Designing a minibinder against a GrpB family protein

The target is a GrpB family protein from Gemmatimonadota, and the binder is a helical miniprotein of 69 residues.

Target sequence: MTGTVRVVAWRSEWPELFARERARLATVFDGPGERIEHVGSTSVAGLAAKPIIDIMVGVKALDDVEARIGALEALGYQYVPQYESEIPERRYFRRPHRRPRTHHVHCVVLGGRLWTRHLAFRDHLRAHPDDAEAYGRLKRRLARRSAQDRRAYLEGKDPFIRRILEEVVS

Starting binder: QETLEEKLENRMPEAEALGREEEYEEFAKIVKALAILAADVDDDDDPDDLDEFIDELIDAFIAYLESQQ

Predicted starting complex, target first:
């Protein structure tokens, strides 16, 4: 089992799961300039999503997050610095350590680019049910492709892989 | 926990053995750009899914280089 999580119909327990985790994270991020928001598809009622609670923590500076890595690890989170060179604006955590994951925490600067972008996207989908439904259908279509065995991508069904190979050969 | 840079660097010796280091360096730049794009557009972002996808891309590219020998 790869631990791959599939897109499912929206579940009414997702806001409750967020609220419980928010309370846990508030023991770590308790300052007046720190915010904890439910983001991603599970934050949009009726939107099909992977059943993973995405949480965005807004802080004054990322150094504040780095000072709290140990506290987040005590809550069961794994710090994942793997893509920080490519995404320097975010510090990323997930739990549990073993798949399947149930929670993602994205720590960003409050009011920064990622904060603003993710909240605007969430708020748009909350306000526009037709767009949320269309996005849910797109994700289910993409997830079915990625849920196929790995051989499907090797046979050149993945447009990214095929396009890269064509660029290099030329 | 392996960084993306380390993941790409760990496979460079295979390209070097084939005399194709420069092509691999160009591929690595494309992979880094894809990682940035995935983080910007995917609201269900999961590094595990991205890691698996990148590993498959690297495997496919090395196999491509091998097929050119």
């Amino acid at each position: 089992m790869t631990g791959t999580v599939r897109v499912v119909a929206w579940r009414s327990e997702w806001p409750e799961l967020f609220a419980r985790e928010r309370a846990r994270l508030a023991t770590v991020f308790d300052g007046p300039g720190e915010r904890i928001e439910h983001v991603g598809s599970t934050s949009v009622a009726g939107l099909a999503a992977k059943p993973i609670i995405d949480i965005m923590v807004g802080v004054k500076a990322l150094d504040d997050v780095e000072a709290r890595i140990g506290a987040l690890e005590a809550l069961g989170y794994q710090y994942v610095p793997q893509y920080e060179s490519e995404i320097p604006e975010r510090r990323y955590f997930r739990r549990p350590h073993r798949r399947p994951r149930t929670h993602h925490v994205h720590c960003v600067v409050l009011g920064g680019r990622l904060w603003t972008r993710h909240l605007a996207f969430r708020d748009h989908l909350r306000a526009h049910p037709d767009d949320a439904e269309a996005y849910g259908r797109l994700k289910r279509r993409l997830a079915r492709r990625s849920a196929q065995d790995r051989r499907a991508y090797l046979e050149g069904k993945d447009p990214f892989i095929r396009r890269i190979l064509e660029e290099v050969v030329s | 926990q392996e960084t993306l840079e380390e993941k790409l660097e760990n496979r460079m010796p295979e390209a070097e053995a084939l005399g194709r280091e420069e092509e691999y360096e160009e591929f690595a730049k494309i992979v880094k750009a894809l990682a940035i794009l995935a983080a910007d557009v995917d609201d269900d972002d999961d590094p595990d899914d991205l890691d698996e996808f990148i590993d498959e891309l690297i495997d496919a590219f090395i196999a491509y280089l091998e097929s050119q020998q």

The site spans helices, strands and loops of the target. It includes aromatic and aliphatic side chains (Y83, I87, Y92, L154), basic ones (R90, R94, R99, R101, R150, R151) and acidic ones (D54, E86). All structures and effects of substitutions described here are computed, not measured.

Each design is made from the template, meaning the best design so far. The first template is the starting binder, which has no reliable placement on the target.

1. Relative to the template, would K32N/I36R be expected to raise or lower binding? Prediction: lower it, most likely. In binder helix 2, a lysine becomes a neutral amide and an isoleucine becomes a charged arginine. Neither version docks convincingly, so contacts cannot explain the decline, and the template stays.

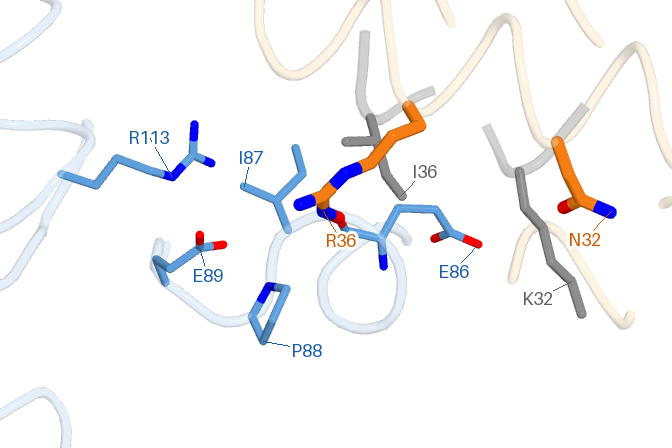
Binder K32N/I36R with target E86, I87 and R113; in close-ups, old side chains are gray, new ones orange and target residues blue. The close-ups each come from a single predicted structure, whose polar contacts are dashed; only those that persist from model to model count as bonds in the text.

2. Can D40G be regarded as beneficial for engaging the target? Prediction: no, it is detrimental. Glycine removes an acid from binder helix 2 and may loosen the helix, but there is still no trustworthy pose to check that against. D40 stays.

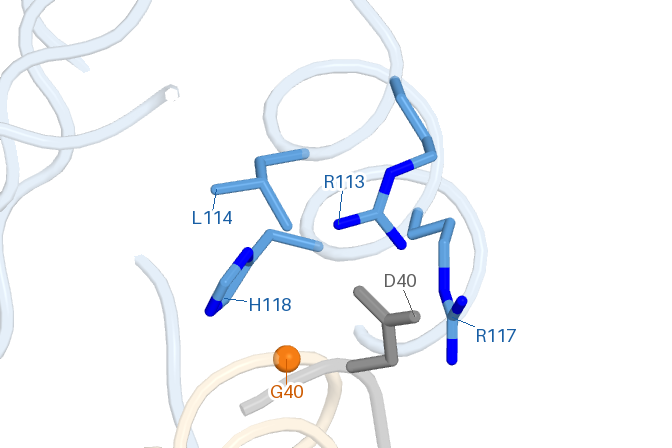
Binder D40G with target R113, L114, R117 and H118.

3. Is it true that F53L would leave binding unaffected? Prediction: no, binding would rise. The binder now takes a defined position, with L53 in helix 3 resting against target R150 and R151. Arginine has a hydrocarbon stem beneath its charged tip, and leucine may fit these stems better than a rigid ring does. F53L enters the template.

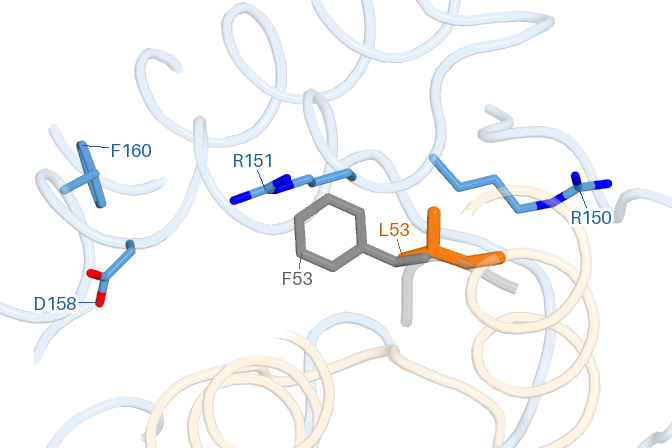
Binder F53L with target R150, R151, D158 and F160.

4. What is the verdict on K32M? Prediction: strongly detrimental. K32, in binder helix 2, only grazes target E86, yet with methionine the pose becomes uncertain. A positive charge near that acid may help, though so light a contact hardly explains so large a loss. K32 stays.

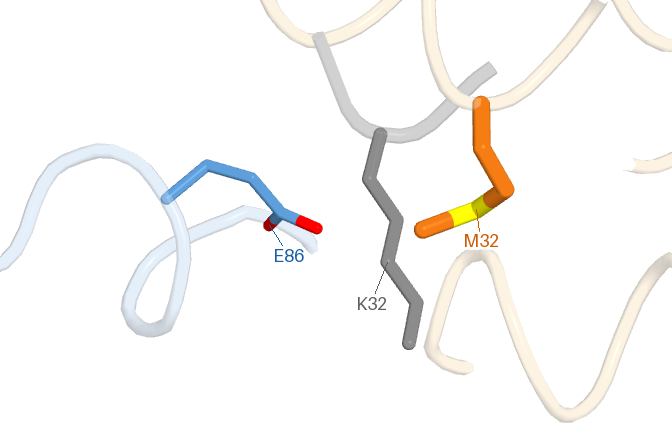
Binder K32M with target E86.

5. Would A35S be expected to raise or lower binding relative to the template? Prediction: most likely lower it, and sharply. A35 in binder helix 2 lies against target Y83, and the serine version finds no dependable placement. Burying a hydroxyl against an aromatic ring probably costs more than burying a methyl group. The substitution is dropped.

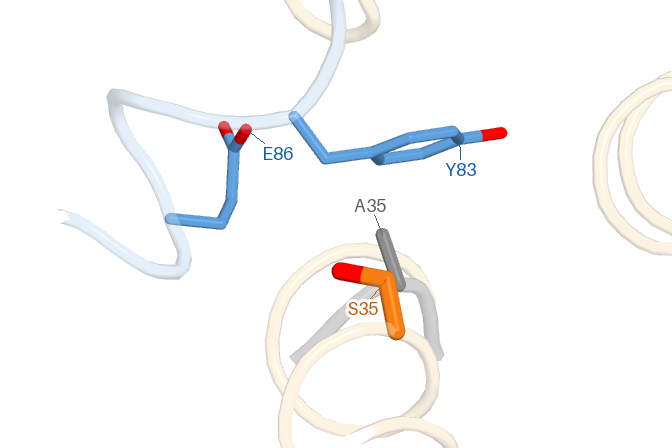
Binder A35S with target Y83 and E86.

6. Can D48R be counted as a benefit to binding? Prediction: no, it is highly detrimental. D48 in binder helix 3 forms salt bridges with target R94, R99 and R101, plus a backbone hydrogen bond to R99. Arginine would bring positive charge into this positive cluster, which plausibly explains why the pose is no longer defined. D48 stays.

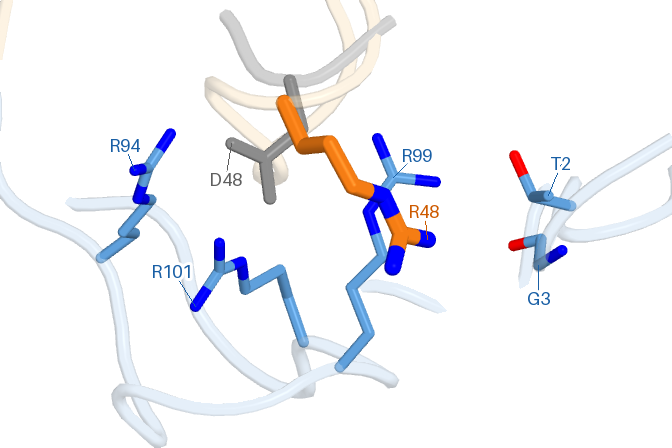
Binder D48R, overlaid on the template's pose, with target R94, R99 and R101.

7. Would E2I/D51S/E52K leave binding unaffected? Prediction: no, binding would drop steeply. Binder E2, in the opening loop, just brushes target Q82. In helix 3, D51 hydrogen-bonds to target Q82 and Y83, while E52 pairs with target R99 and R150. The variant cannot be placed reliably. Losing the helix 3 acids is the likelier cause, but the substitutions are not tested separately, and none is kept.

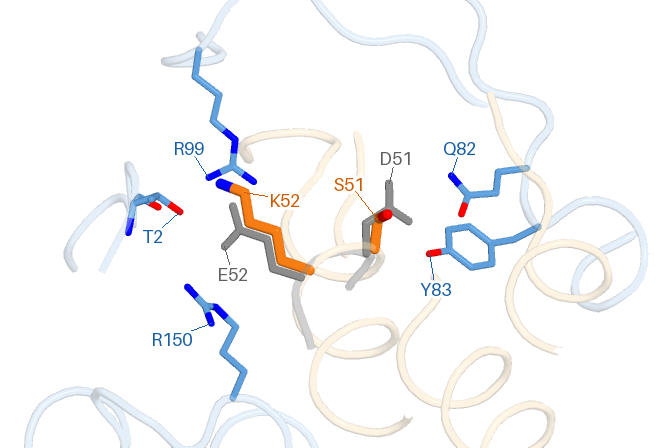
Binder D51S/E52K, overlaid on the template's pose, with target Q82, Y83, R99 and R150.

8. And the verdict on P47A? Prediction: beneficial. In binder helix 3, proline touches target Y92, whereas alanine reaches both Y92 and R94. Nearby, binder D42 takes over hydrogen bonds to target S41 and Y135 from its neighbor D43, giving up a salt bridge with target K157. Removing the proline ring may let this stretch settle differently. P47A is carried forward.

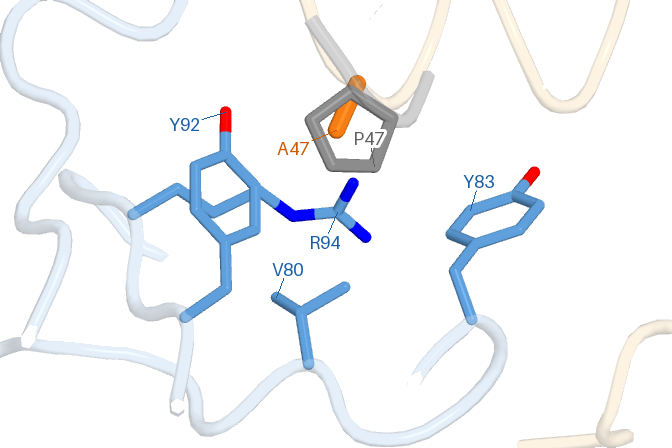
Binder P47A with target Y83, Y92 and R94.

9. Should D43P raise or lower binding relative to the template? Prediction: lower it greatly, most likely. At the start of binder helix 3, D43 sits close to the like-charged target D54, but it also forms a salt bridge with target R90 and hydrogen bonds with Y92 and H104. With proline the docking is unclear, suggesting that this template depends on those polar links. It remains unchanged.

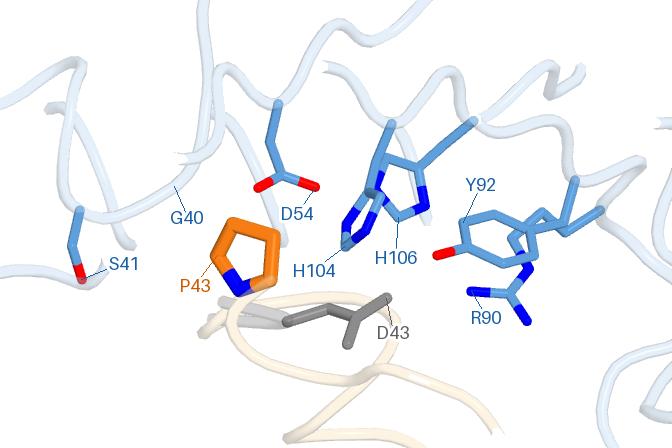
Binder D43P with target D54, R90, Y92, H104 and H106.

10. Can K32R/A39V be regarded as beneficial? Prediction: no, it is very detrimental. In binder helix 2, K32 leans on target E86, while arginine finds no lasting partner. V39 keeps alanine's contact with target I87. Elsewhere, binder D43 gains contacts, but L37 and A38 leave target L154, and V41 leaves target F121. That lost packing may be the cost, though neither substitution can be blamed alone. Both are dropped.

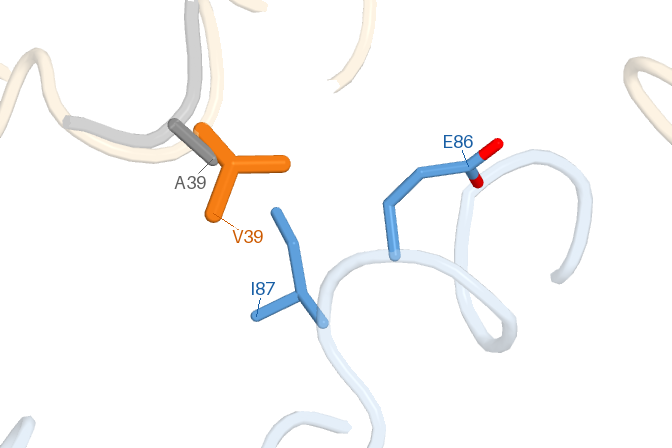
Binder A39V, with the template overlaid on the new pose, beside target E86 and I87.

11. Is it true that K7R/A35V would leave binding as it is? Prediction: no, binding would rise. In binder helix 1, K7 has no stable partner, whereas R7 hydrogen-bonds to target Y83. In helix 2, valine extends alanine's contact with target Y83 to E86 and I87. Either gain could outweigh the losses, which include the salt bridge from binder D43 to target R90. Both substitutions join the template.

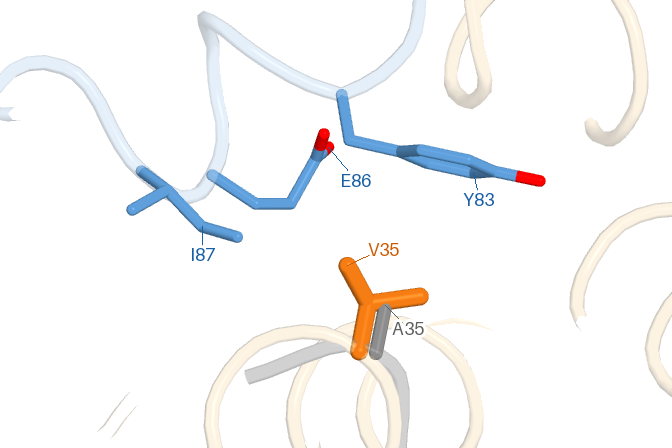
Binder A35V with target Y83, E86 and I87.

12. What is the verdict on V41Y/D48L? Prediction: severely detrimental. Binder V41, in the loop after helix 2, nestles against target I161 and L165, and D48 pairs with target R94 and R101. The variant has no credible pose. Tyrosine may crowd the hydrophobic patch, and leucine cannot form salt bridges, so either could be responsible. Neither is kept.

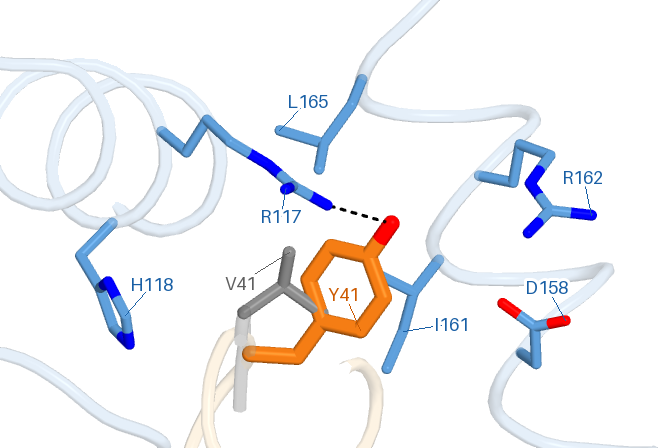
Binder V41Y with target H118, I161 and L165.

13. Would T3N be expected to raise or lower binding? Prediction: neither; binding would likely stay about the same. In the binder's opening loop, asparagine makes fuller contact with target Q82 than threonine does. Gains and losses elsewhere appear to cancel: binder D42 picks up hydrogen bonding to target S41, for example, while binder D40 loses its salt bridge with target R113. The template keeps T3.

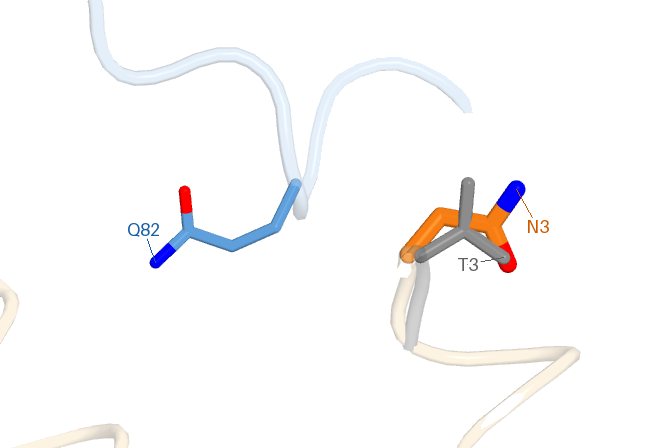
Binder T3N with target Q82.

14. Can R7V/V35M/L50M be considered helpful for engaging the target? Prediction: no, it is strongly detrimental. These binder residues, one from each helix, converge on target Y83: R7 through a hydrogen bond, V35 and L50 through packing. Changing them together leaves the placement unresolved, perhaps because that shared grip is disturbed. Their separate effects are unknown, and the template stands.

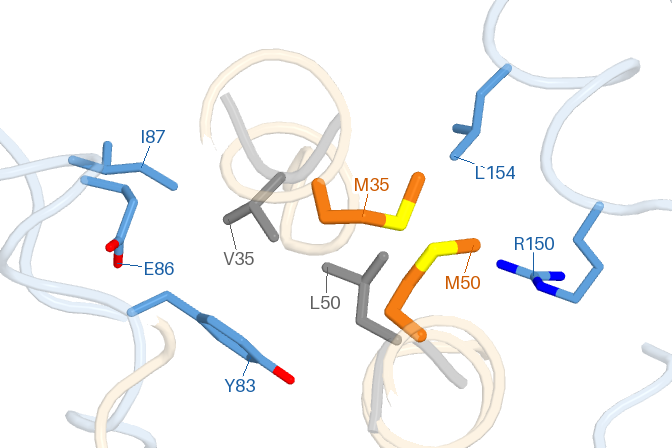
Binder V35M/L50M, overlaid on the template's pose, with target Y83, E86 and I87.

15. Would E2L/D43P leave binding unaffected? Prediction: yes, essentially unaffected. Binder position 2 skims target Q82 either way. D43 by now only brushes target G40 and D54, which may be why proline is tolerated here, unlike in design 9. P43 fits against target V39, G40, D54, H106 and H118, while binder D40 trades its salt bridge with target R117 for a backbone hydrogen bond. Neither substitution is adopted.

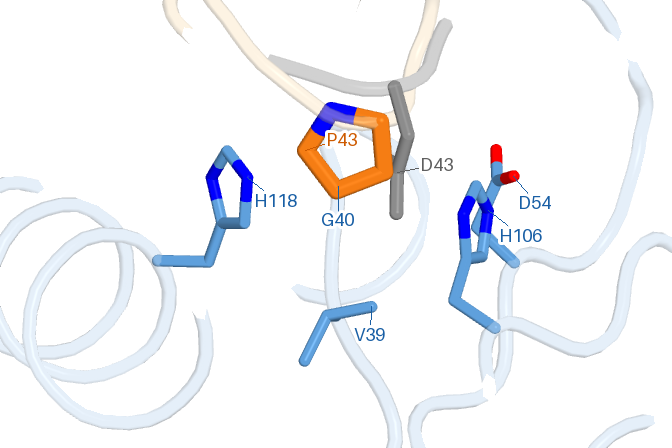
Binder D43P with target V39, G40, D54, H106 and H118.

16. The verdict on V35Y? Prediction: highly detrimental. Binder V35 is tucked against target Y83, E86 and I87, and tyrosine leaves no reliable pose. The ring is probably too large for the space. Together with the serine result, this points to a position suited to small nonpolar side chains. V35 stays.

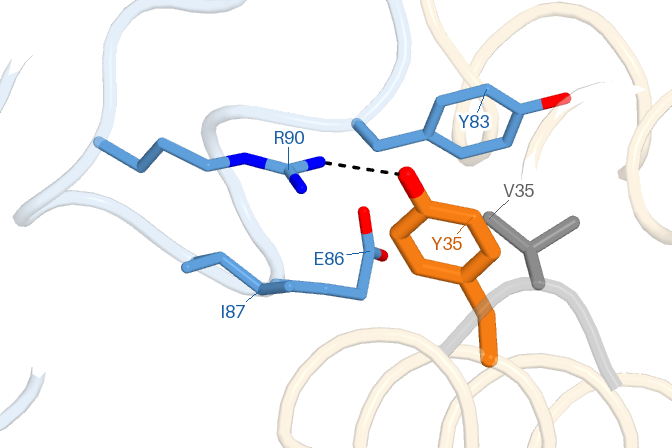
Binder V35Y with target Y83, E86, I87 and R90.

17. Relative to the template, would E21R/I30E/D43P raise or lower binding? Prediction: raise it, most likely. In binder helix 2, position 21 has no consistent target partner before or after, and position 30 stays at the edge of target R151. P43 packs as in design 15. Since that design is neutral, the helix 2 substitutions may contribute, perhaps by placing an acid near R151, but the contacts do not settle it. All three are carried forward.

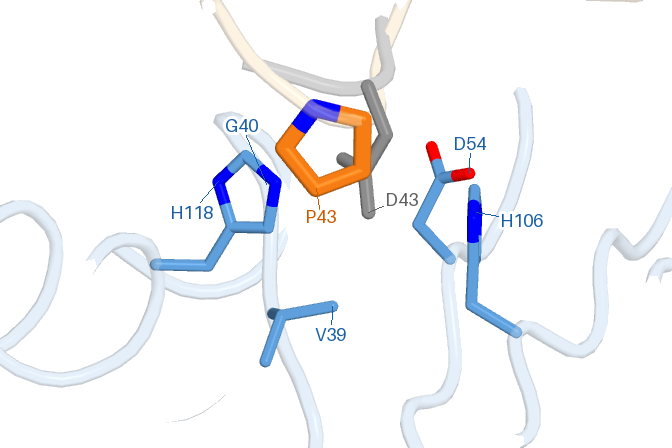
Binder D43P beside target V39, G40, D54, H106 and H118.

18. Can D45P be regarded as beneficial? Prediction: no, it is detrimental. D45 in binder helix 3 makes glancing contacts that include target K50 and K157, and proline makes similarly faint ones with target D54, H106 and H118. Binder P43 comes away from target V39 and G40, and binder A39 loses a backbone hydrogen bond to target H118. Another proline may distort this turn, and D45 stays.

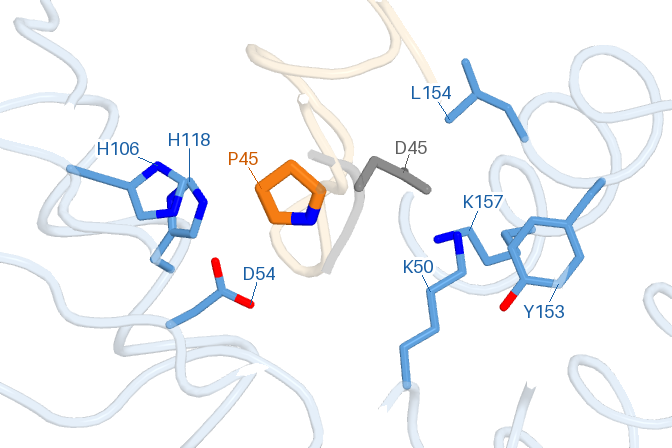
Binder D45P with target K50, D54, H106, H118 and K157.

19. Is it true that A39T/D46S would leave binding unaffected? Prediction: no, binding would rise. In binder helix 2, T39 keeps alanine's contact with target I87, adds L114 and hydrogen-bonds to R113, though the backbone bond to H118 goes. In helix 3, D46 rests on target H104, whereas S46 hydrogen-bonds to target R90. Small hydroxyl side chains seem to suit these spots beside arginines, but the credit cannot be divided. Both are kept.

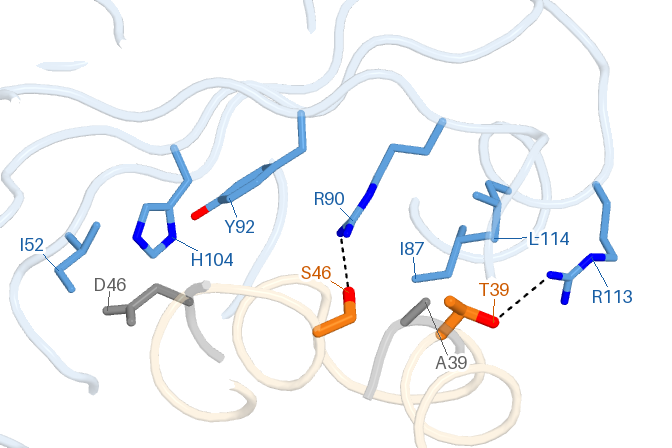
Binder A39T/D46S with target I87, R90, H104, R113 and L114.

Design 19 is the best overall, with a confidently modelled interface and far better predicted binding than the starting binder. It carries K7R/E21R/I30E/A35V/A39T/D43P/D46S/P47A/F53L.

Final binder: QETLEERLENRMPEAEALGRREEYEEFAKEVKALVILATDVDPDDSADDLDELIDELIDAFIAYLESQQ

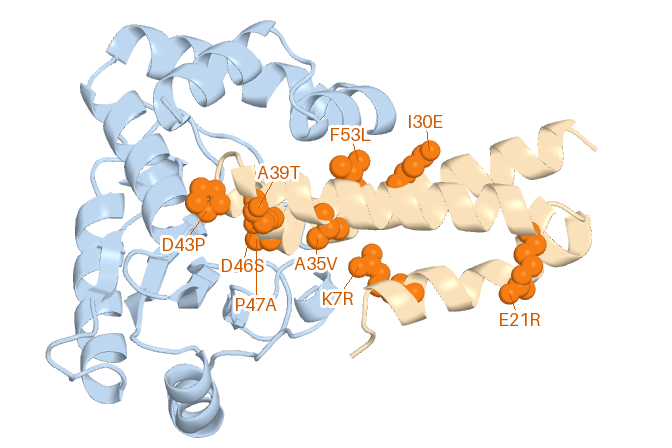
The final complex, with the target pale blue, the binder pale orange and side chains that differ from the start as orange spheres.

So what does this target want? The predictions favor acids facing its basic residues. In the final model, binder D48 pairs with target R94 and R101, D51 with R94, and E52 with R99. Binder D40 likewise meets target R113 and R117, D42 meets K139, and E30 meets R151.

They also favor modestly sized nonpolar side chains. Binder V35, L50 and I54 gather around target Y83, with binder R7 adding a hydrogen bond, and binder V41 covers target I161 and L165. Leucine at binder position 53 and alanine at 47 have the clearest support, since each improves predicted binding as a single substitution. Threonine at 39 and serine at 46 are favored as a pair, while proline at 43 appears acceptable only once the aspartate it replaces has lost its polar partners.

The predictions disfavor positive charge at binder position 48, serine or a bulky ring at 35, glycine at 40 and proline at 45. Every design that replaces K32 also fares worse, so they favor keeping that lysine beside target E86.